# Redesigning a minibinder against a DUF7480 protein

The target was a DUF7480 domain-containing protein from Enterobacterales.

Target sequence: MKRIFPLAFPFLLAGCPSIGDRIPVDYPATANLREGKVCITVQPQGDEKLAGISIYRLDEAQSRTFKFFDPLQDVAPNQCVPDEGYVFTPGQQYHFSAKLVSLNKQQAGEFPSAREFVAEFALQQAATELRLVSLPPSH

Starting binder: QSKQERQLQKLIRDFYRELRKIYRTFLRNLENGMSEEEAEEKYEKDVEKLYEKYSLLDGVDFEEYYEKAQ

This is the structural model for those sequences.
């Protein structure tokens, strides 16, 4: 157990238990190229909408780009998740996370009411074209 | 200080504000006669919902940003 005392309380002091200890298991997103650009797709269920994204290079995990959508964004299985103009560089490896939220579940007090979709991939410059290679899960 | 940094500081301040409210509710539940086990279970559920709300921040160094804001 990584938390020695966090079950008791955050108290008034700075410091927080790792958020990851309470987050549901990640779901796989699909990474592809569409018209030469990175395209991440997810699989929404029910009334799920896109609540946010997180993008980072695997070698710079502490330097992340976030976007939280308010209002929530519609998302379809065949639609590229918006990357908000993030620049993907050939020769680099990336982690792309998309968070989907069900307002129906959230308003009903159901937990969990959100799912996170993750794709990790490498972007490579071949002689005539850009290539995207999905990376295996980190285990 | 970048725009991304200011956004993170605000989100983390909001997170701790909400967490303090959940803790105060826990204390009030005990004062109102709720059993310790029942109050802890409710506290854990409330915290789980809060963590879900802020789950995209997983892996961010909250202490670095919180100290600058408070």
């Amino acid at each position: 157990m990584k938390r020695i005392f966090p079950l008791a309380f955050p108290f008034l002091l700075a410091g927080c238990p790792s958020i990851g200890d309470r987050i549901p298991v990640d779901y796989p997103a699909t990474a592809n190229l569409r018209e030469g650009k990175v395209c991440i797709t997810v699989q929404p269920q029910g009334d799920e909408k896109l609540a946010g994204i997180s993008i980072y290079r695997l070698d710079e995990a502490q330097s992340r780009t976030f976007k939280f959508f308010d209002p929530l964004q519609d998302v379809a299985p065949n639609q590229c998740v918006p990357d908000e103009g993030y620049v993907f560089t050939p020769g680099q490896q990336y982690h792309f996370s998309a968070k989907l939220v069900s307002l129906n579940k959230q308003q009903a007090g159901e937990f969990p009411s959100a799912r996170e979709f993750v794709a990790e991939f490498a972007l490579q410059q071949a002689a005539t074209e850009l290539r995207l290679v999905s990376l295996p899960p980190s285990h | 200080q970048s725009k991304q940094e200011r956004q993170l500081q605000k989100l983390i301040r909001d997170f701790y504000r909400e967490l303090r409210k959940i803790y105060r509710t826990f204390l009030r539940n005990l004062e109102n006669g709720m059993s310790e086990e029942e109050a802890e279970e409710k506290y854990e559920k409330d915290v789980e919902k809060l963590y879900e709300k802020y789950s995209l921040l997983d892996g961010v160094d909250f202490e670095e940003y919180y100290e600058k804001a408070q």

Every structure and outcome described here was computed rather than measured.

## Round 1

Changing binder leucine 19 to tyrosine and glutamate 48 to glutamine left predicted binding about the same. In helix 1, Leu19 had only grazed target Pro10, whereas the larger tyrosine rested on target Leu13. Position 48, in helix 2, lay against target Phe111 with or without its charge. Neither change was kept.

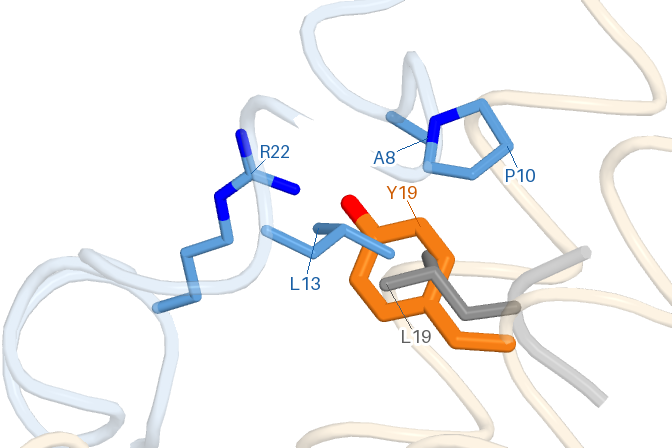
Leucine 19 to tyrosine, with the old side chain in gray, the new one in orange, and target Pro10 and Leu13 in blue. Throughout, dashed lines are the polar contacts of just the one model drawn; only those that persist from model to model count as bonds in the text.

## Round 2

A variant combining tyrosine 51 to phenylalanine, leucine 56 to phenylalanine and tyrosine 65 to glutamate ranked lower than the parent sequence and was dropped. Binder Tyr51 had lain against target Ile19 and Arg22, and binder Leu56 among target Gly52, Ile53, Phe68 and Lys99. Binder Tyr65 had no steady partner. The variant could not be placed reliably, and no single change could be blamed.

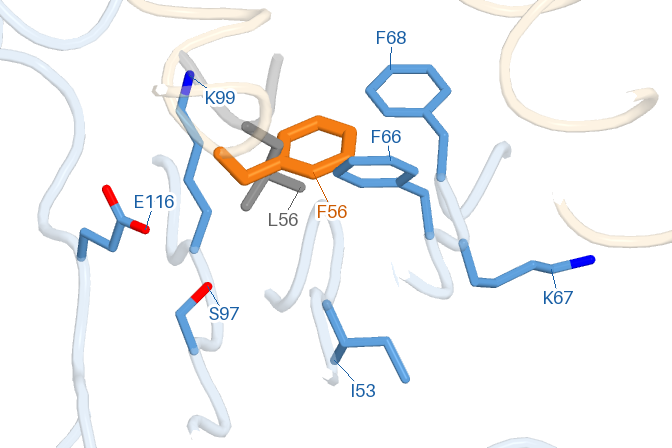
Leucine 56 to phenylalanine, with target Ile53, Phe66, Phe68 and Lys99.

## Round 3

Glutamine 4 to proline, near the start of helix 1, made no appreciable difference to the ranking. Glutamine had brushed target Arg64 and Thr65, and proline brushed only Arg64. The binder shifted, separating its Tyr23 from target Phe9 and breaking the backbone hydrogen bond from its Gly59 to target Gln62. The parent sequence stayed.

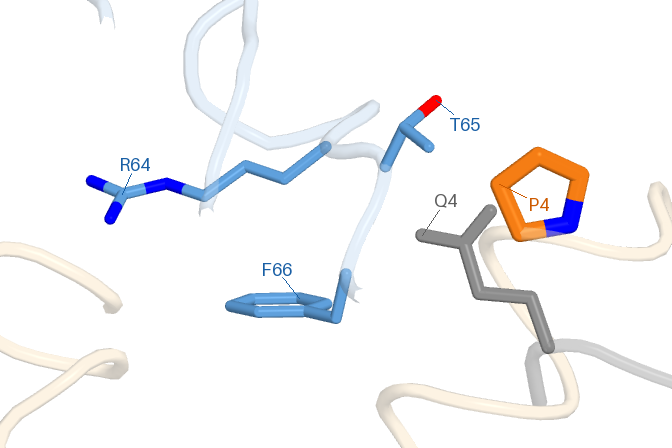
Glutamine 4 to proline, with target Arg64, Thr65 and Phe66.

## Round 4

With tyrosine 43 to leucine, lysine 53 to methionine and leucine 57 to valine, all in helix 2, predicted binding was weaker. Originally, Tyr43 had skimmed target Phe9, the Lys53 backbone had hydrogen-bonded to target Lys99, and Leu57 had leaned on target Phe66. Valine is shorter than leucine and less suited to helices, which may have contributed, but the discarded variant gave no dependable structure to check.

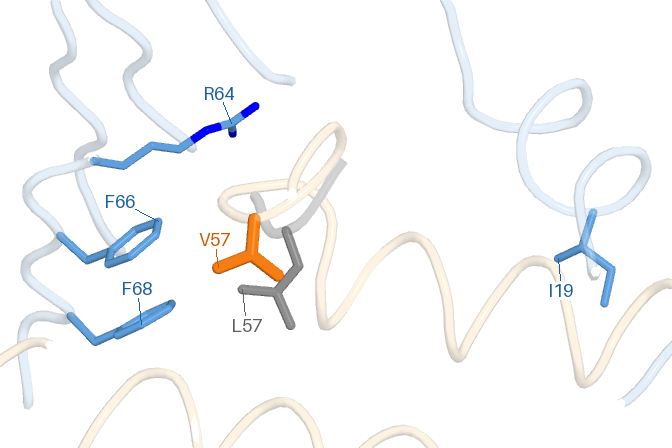
Leucine 57 to valine, with target Ile19, Phe66 and Phe68.

## Round 5

Aspartate 58 to tyrosine underperformed in silico and was set aside. In the loop after helix 2, Asp58 had hydrogen-bonded to the backbone of target Gly20 and, through its own backbone, to target Arg64. With tyrosine, the binder's placement became uncertain. A bulky ring probably could not reproduce the short carboxylate's bonding geometry.

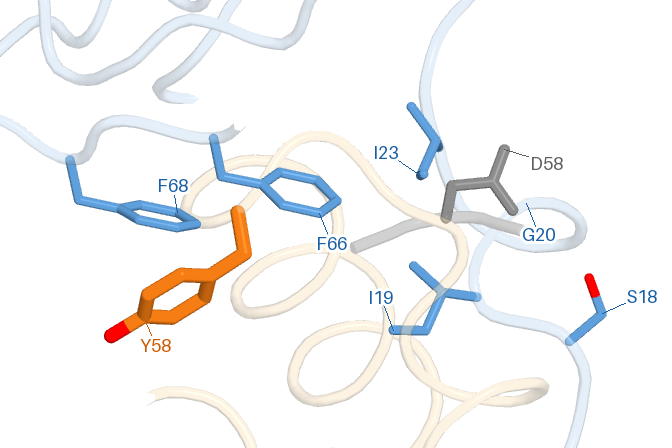
Aspartate 58 to tyrosine, overlaid on the parent pose, with target Ile19, Gly20 and Ile23.

## Round 6

The modelled interface deteriorated on changing glycine 59 to glutamate. This loop glycine had made a backbone hydrogen bond to target Gln62, and no convincing complex emerged without it. Glycine permits backbone angles that other residues resist, so the loop may have needed that freedom. Glycine stayed.

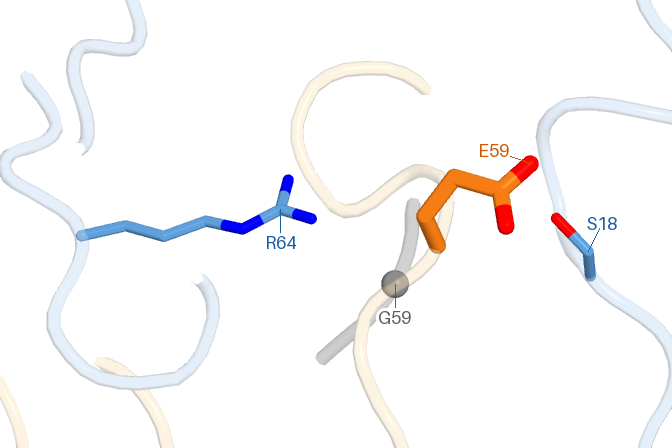
Glycine 59 to glutamate, with target Ser18 and Arg64.

## Round 7

Tyrosine 43 to arginine together with leucine 56 to glutamate weakened predicted binding, and both were dropped. Binder Tyr43 had been peripheral, but Leu56 had occupied a largely nonpolar patch including target Ile53 and Phe68. Burying a carboxylate there was a plausible cost, although the paired changes and an unreliable model left the cause open.

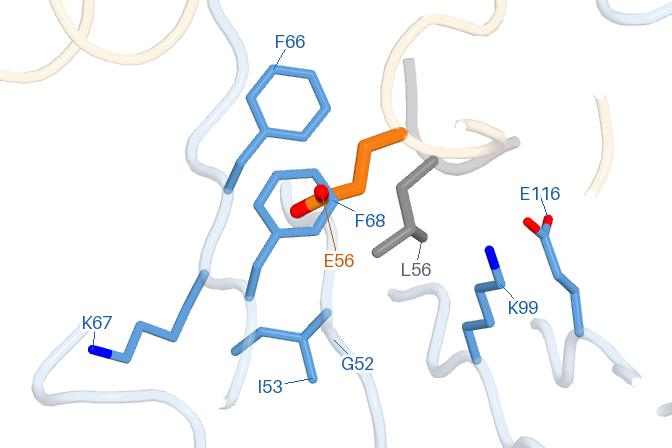
Leucine 56 to glutamate, overlaid on the parent pose, with target Ile53, Phe68 and Lys99.

## Round 8

Combining glutamine 4 to proline, leucine 8 to threonine and tyrosine 65 to glutamate improved the modelled interface, and this variant became the parent sequence. In a shifted pose, binder Pro4 settled against target Ser63. Thr8 gave up leucine's close contact with target Phe66, and Glu65, in helix 3, just reached target Gln62.

Elsewhere, binder Tyr23 met target Leu12, binder Gly59 lost its hydrogen bond, and binder Asp58 approached the similarly charged target Asp26. These mixed contacts did not readily explain the gain. Proline alone had been neutral, suggesting that at least one other change was needed.

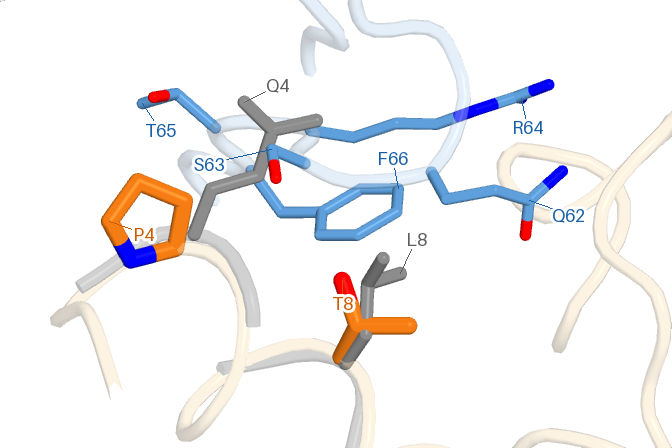
Glutamine 4 to proline and leucine 8 to threonine, with the old binder overlaid on the new pose beside target Ser63, Arg64 and Phe66.

## Round 9

Glutamate 52 to tryptophan, lysine 53 to aspartate and glutamate 65 to asparagine together ranked lower and were not retained. Binder Glu52, in helix 2, had hydrogen-bonded to the side chain of target Ser113 and the backbones of Ser113 and Ala114. As the pose shifted, tryptophan lay against target Lys99, Phe111 and Ala114 but lacked those bonds, a possible cost. The other two positions kept their contacts.

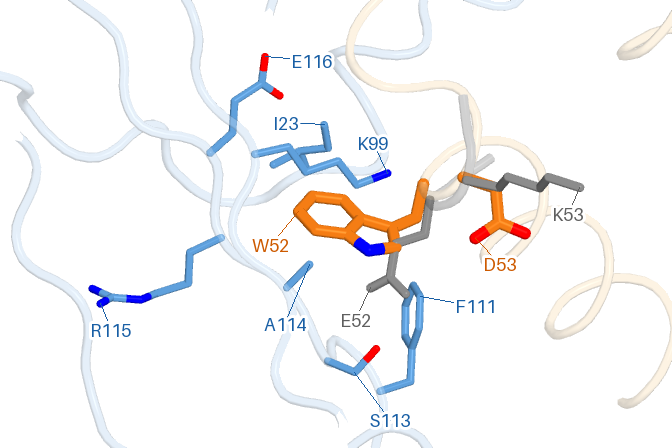
Glutamate 52 to tryptophan and lysine 53 to aspartate, with target Lys99, Phe111, Ser113 and Ala114.

## Round 10

Predicted binding was weaker with glutamate 52 to alanine. Alanine preserved the backbone bond to target Lys99 and the contact with Phe111, but neither touched nor bonded to target Ser113 and Ala114. A methyl group apparently offered too little in exchange, and the parent sequence stood.

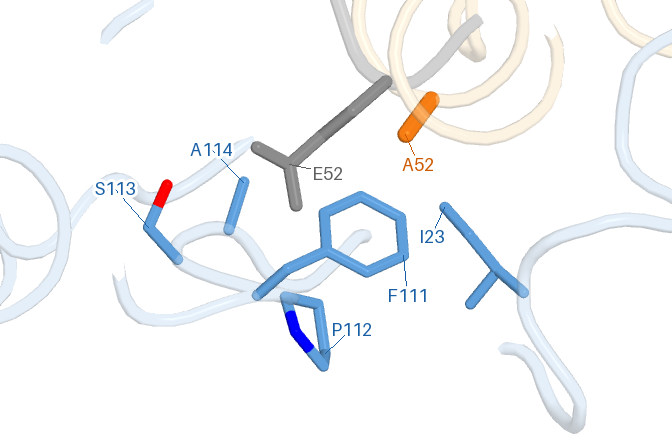
Glutamate 52 to alanine, with target Phe111, Ser113 and Ala114.

## Round 11

A variant carrying proline 4 to lysine, glutamine 7 to phenylalanine and leucine 56 to phenylalanine ranked far lower and was discarded. It removed the proline that met target Ser63 and the glutamine that hydrogen-bonded to the backbone of target Phe66, a bond phenylalanine's side chain cannot make. It also enlarged the closely surrounded binder residue 56. No trustworthy pose emerged, and the effects could not be separated.

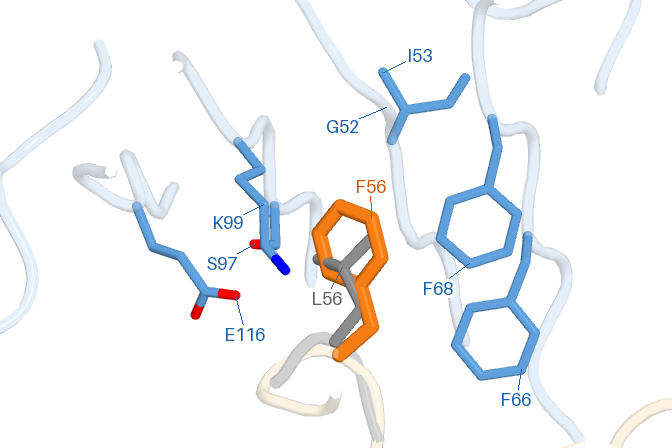
Leucine 56 to phenylalanine, with target Gly52, Phe66, Phe68 and Ser97.

## Round 12

After changing glutamate 65 to proline, predicted binding was essentially unchanged. The faint contact with target Gln62 disappeared. The binder moved, bringing its Ser2 and Glu5 to target Ser63 and its Thr8 to target Phe66, while its Tyr23 left target Leu12. Glutamate seemed dispensable here, but the parent sequence was retained.

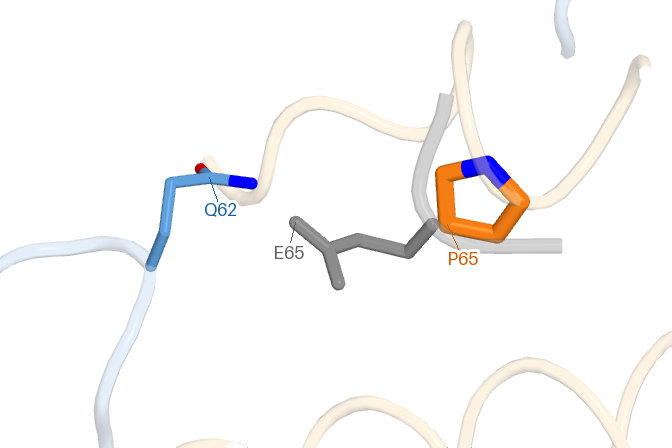
Glutamate 65 to proline, with target Gln62.

## Round 13

On its own, glutamate 52 to tryptophan made predicted binding far weaker and was rejected. The carboxylate that had bonded to target Ser113 and Ala114 was gone, and the binder had no well-defined placement. The large indole probably fitted poorly against this target loop. The contacts did not reveal why round 9 had suffered less.

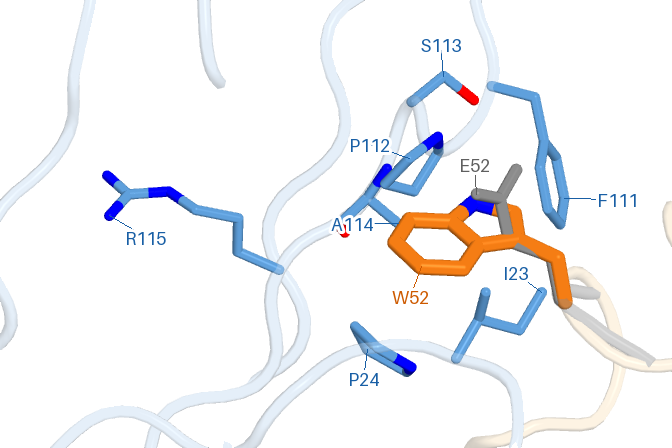
Glutamate 52 to tryptophan, overlaid on the parent pose, with target Phe111, Pro112, Ser113 and Ala114.

## Round 14

Glutamate 52 to leucine with phenylalanine 62 to methionine outperformed the parent sequence in silico, and both were carried forward. Leu52 lost glutamate's side-chain hydrogen bonds but nestled against target Ile23, Phe111, Pro112 and Ala114, keeping the backbone bond to Lys99. In helix 3, Met62 reached target Ile19, with which Phe62 no longer had steady contact.

Binder Phe15 also met target Ile19, Thr8 bonded to the backbone of target Arg64, and Glu65 settled on target Gln62. A medium-sized hydrophobic residue at position 52 may have compensated for the lost bonds where alanine and tryptophan could not, though neither change was tested alone.

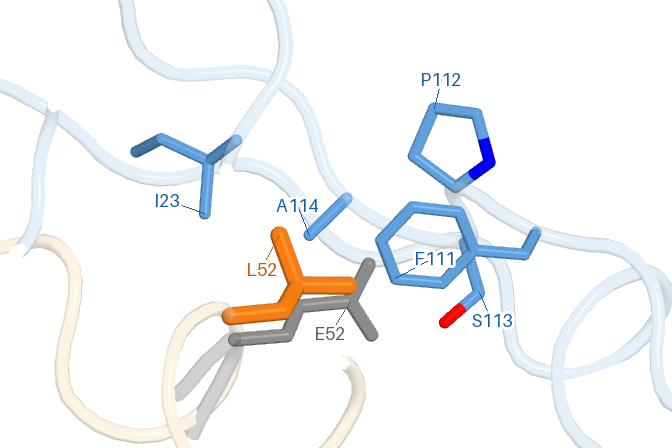
Glutamate 52 to leucine, with target Ile23, Phe111, Pro112 and Ala114.

## Round 15

With leucine 57 to phenylalanine, the modelled interface deteriorated sharply. Leu57, at the end of helix 2, had rested on target Phe66, whereas the variant could not be positioned with confidence. The rigid ring may have crowded this spot, and leucine was kept.

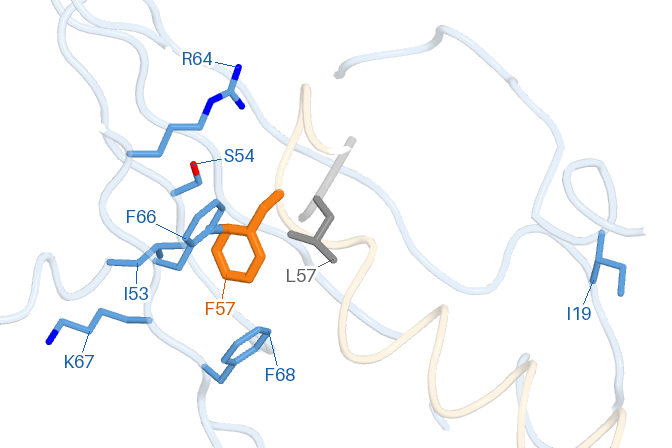
Leucine 57 to phenylalanine, with target Ile19, Arg64 and Phe66.

## Round 16

Leucine 56 to phenylalanine, this time alone, strengthened predicted binding and was adopted. The ring kept leucine's contacts with target Gly52, Ile53, Ser54, Phe66, Phe68, Ser97 and Lys99 and extended to Glu116, while the backbone bond to target Arg64 persisted. Binder Asp61 gained a backbone bond to target Gln62, although binder Gln7 and Leu57 no longer pressed against target Phe66.

Phenylalanine probably filled this partly aromatic site more fully. The losses in rounds 2 and 11 may therefore have arisen from the accompanying changes or the different parent sequences.

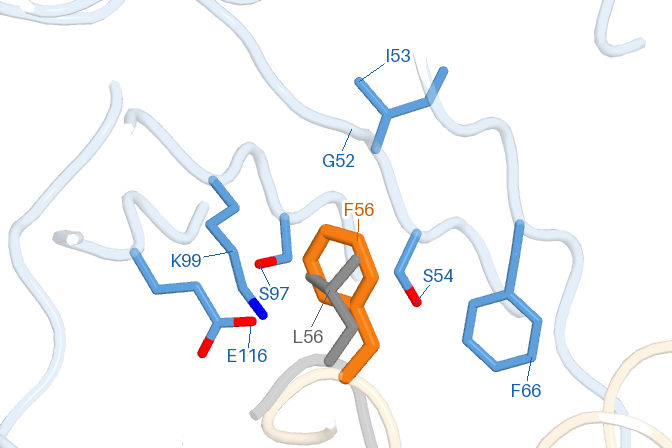
Leucine 56 to phenylalanine, with target Ile53, Phe66, Lys99 and Glu116.

## What the predictions favor

The best design came from round 16. It ranked far higher than the starting binder and had a confidently predicted interface.

Final binder: QSKPERQTQKLIRDFYRELRKIYRTFLRNLENGMSEEEAEEKYEKDVEKLYLKYSFLDGVDMEEEYEKAQ

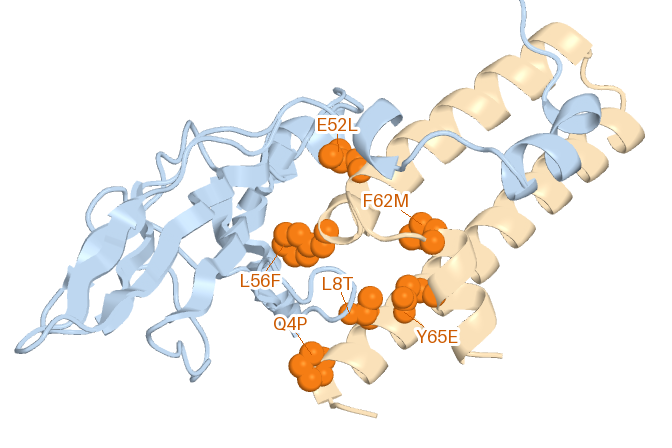
The final complex, with the target in pale blue, the binder in pale orange and the side chains that differ from the start as orange spheres.

Helix 2 and the following loop carried much of the modelled interface. The predictions favor phenylalanine at binder position 56, beside target Phe66 and Phe68, followed by leucine at 57, a short hydrogen-bonding aspartate at 58 and glycine at 59. They also favor leucine at 52, against target Phe111 and Ala114, paired with methionine at 62, against target Ile19. Binder Pro4, Thr8 and Glu65 were supported only as a group, and position 65 also tolerated proline.

The predictions disfavor alanine or tryptophan at binder position 52, phenylalanine at 57, tyrosine at 58 and glutamate at 59. Glutamate at 56 is also suspect, although it was never tried alone.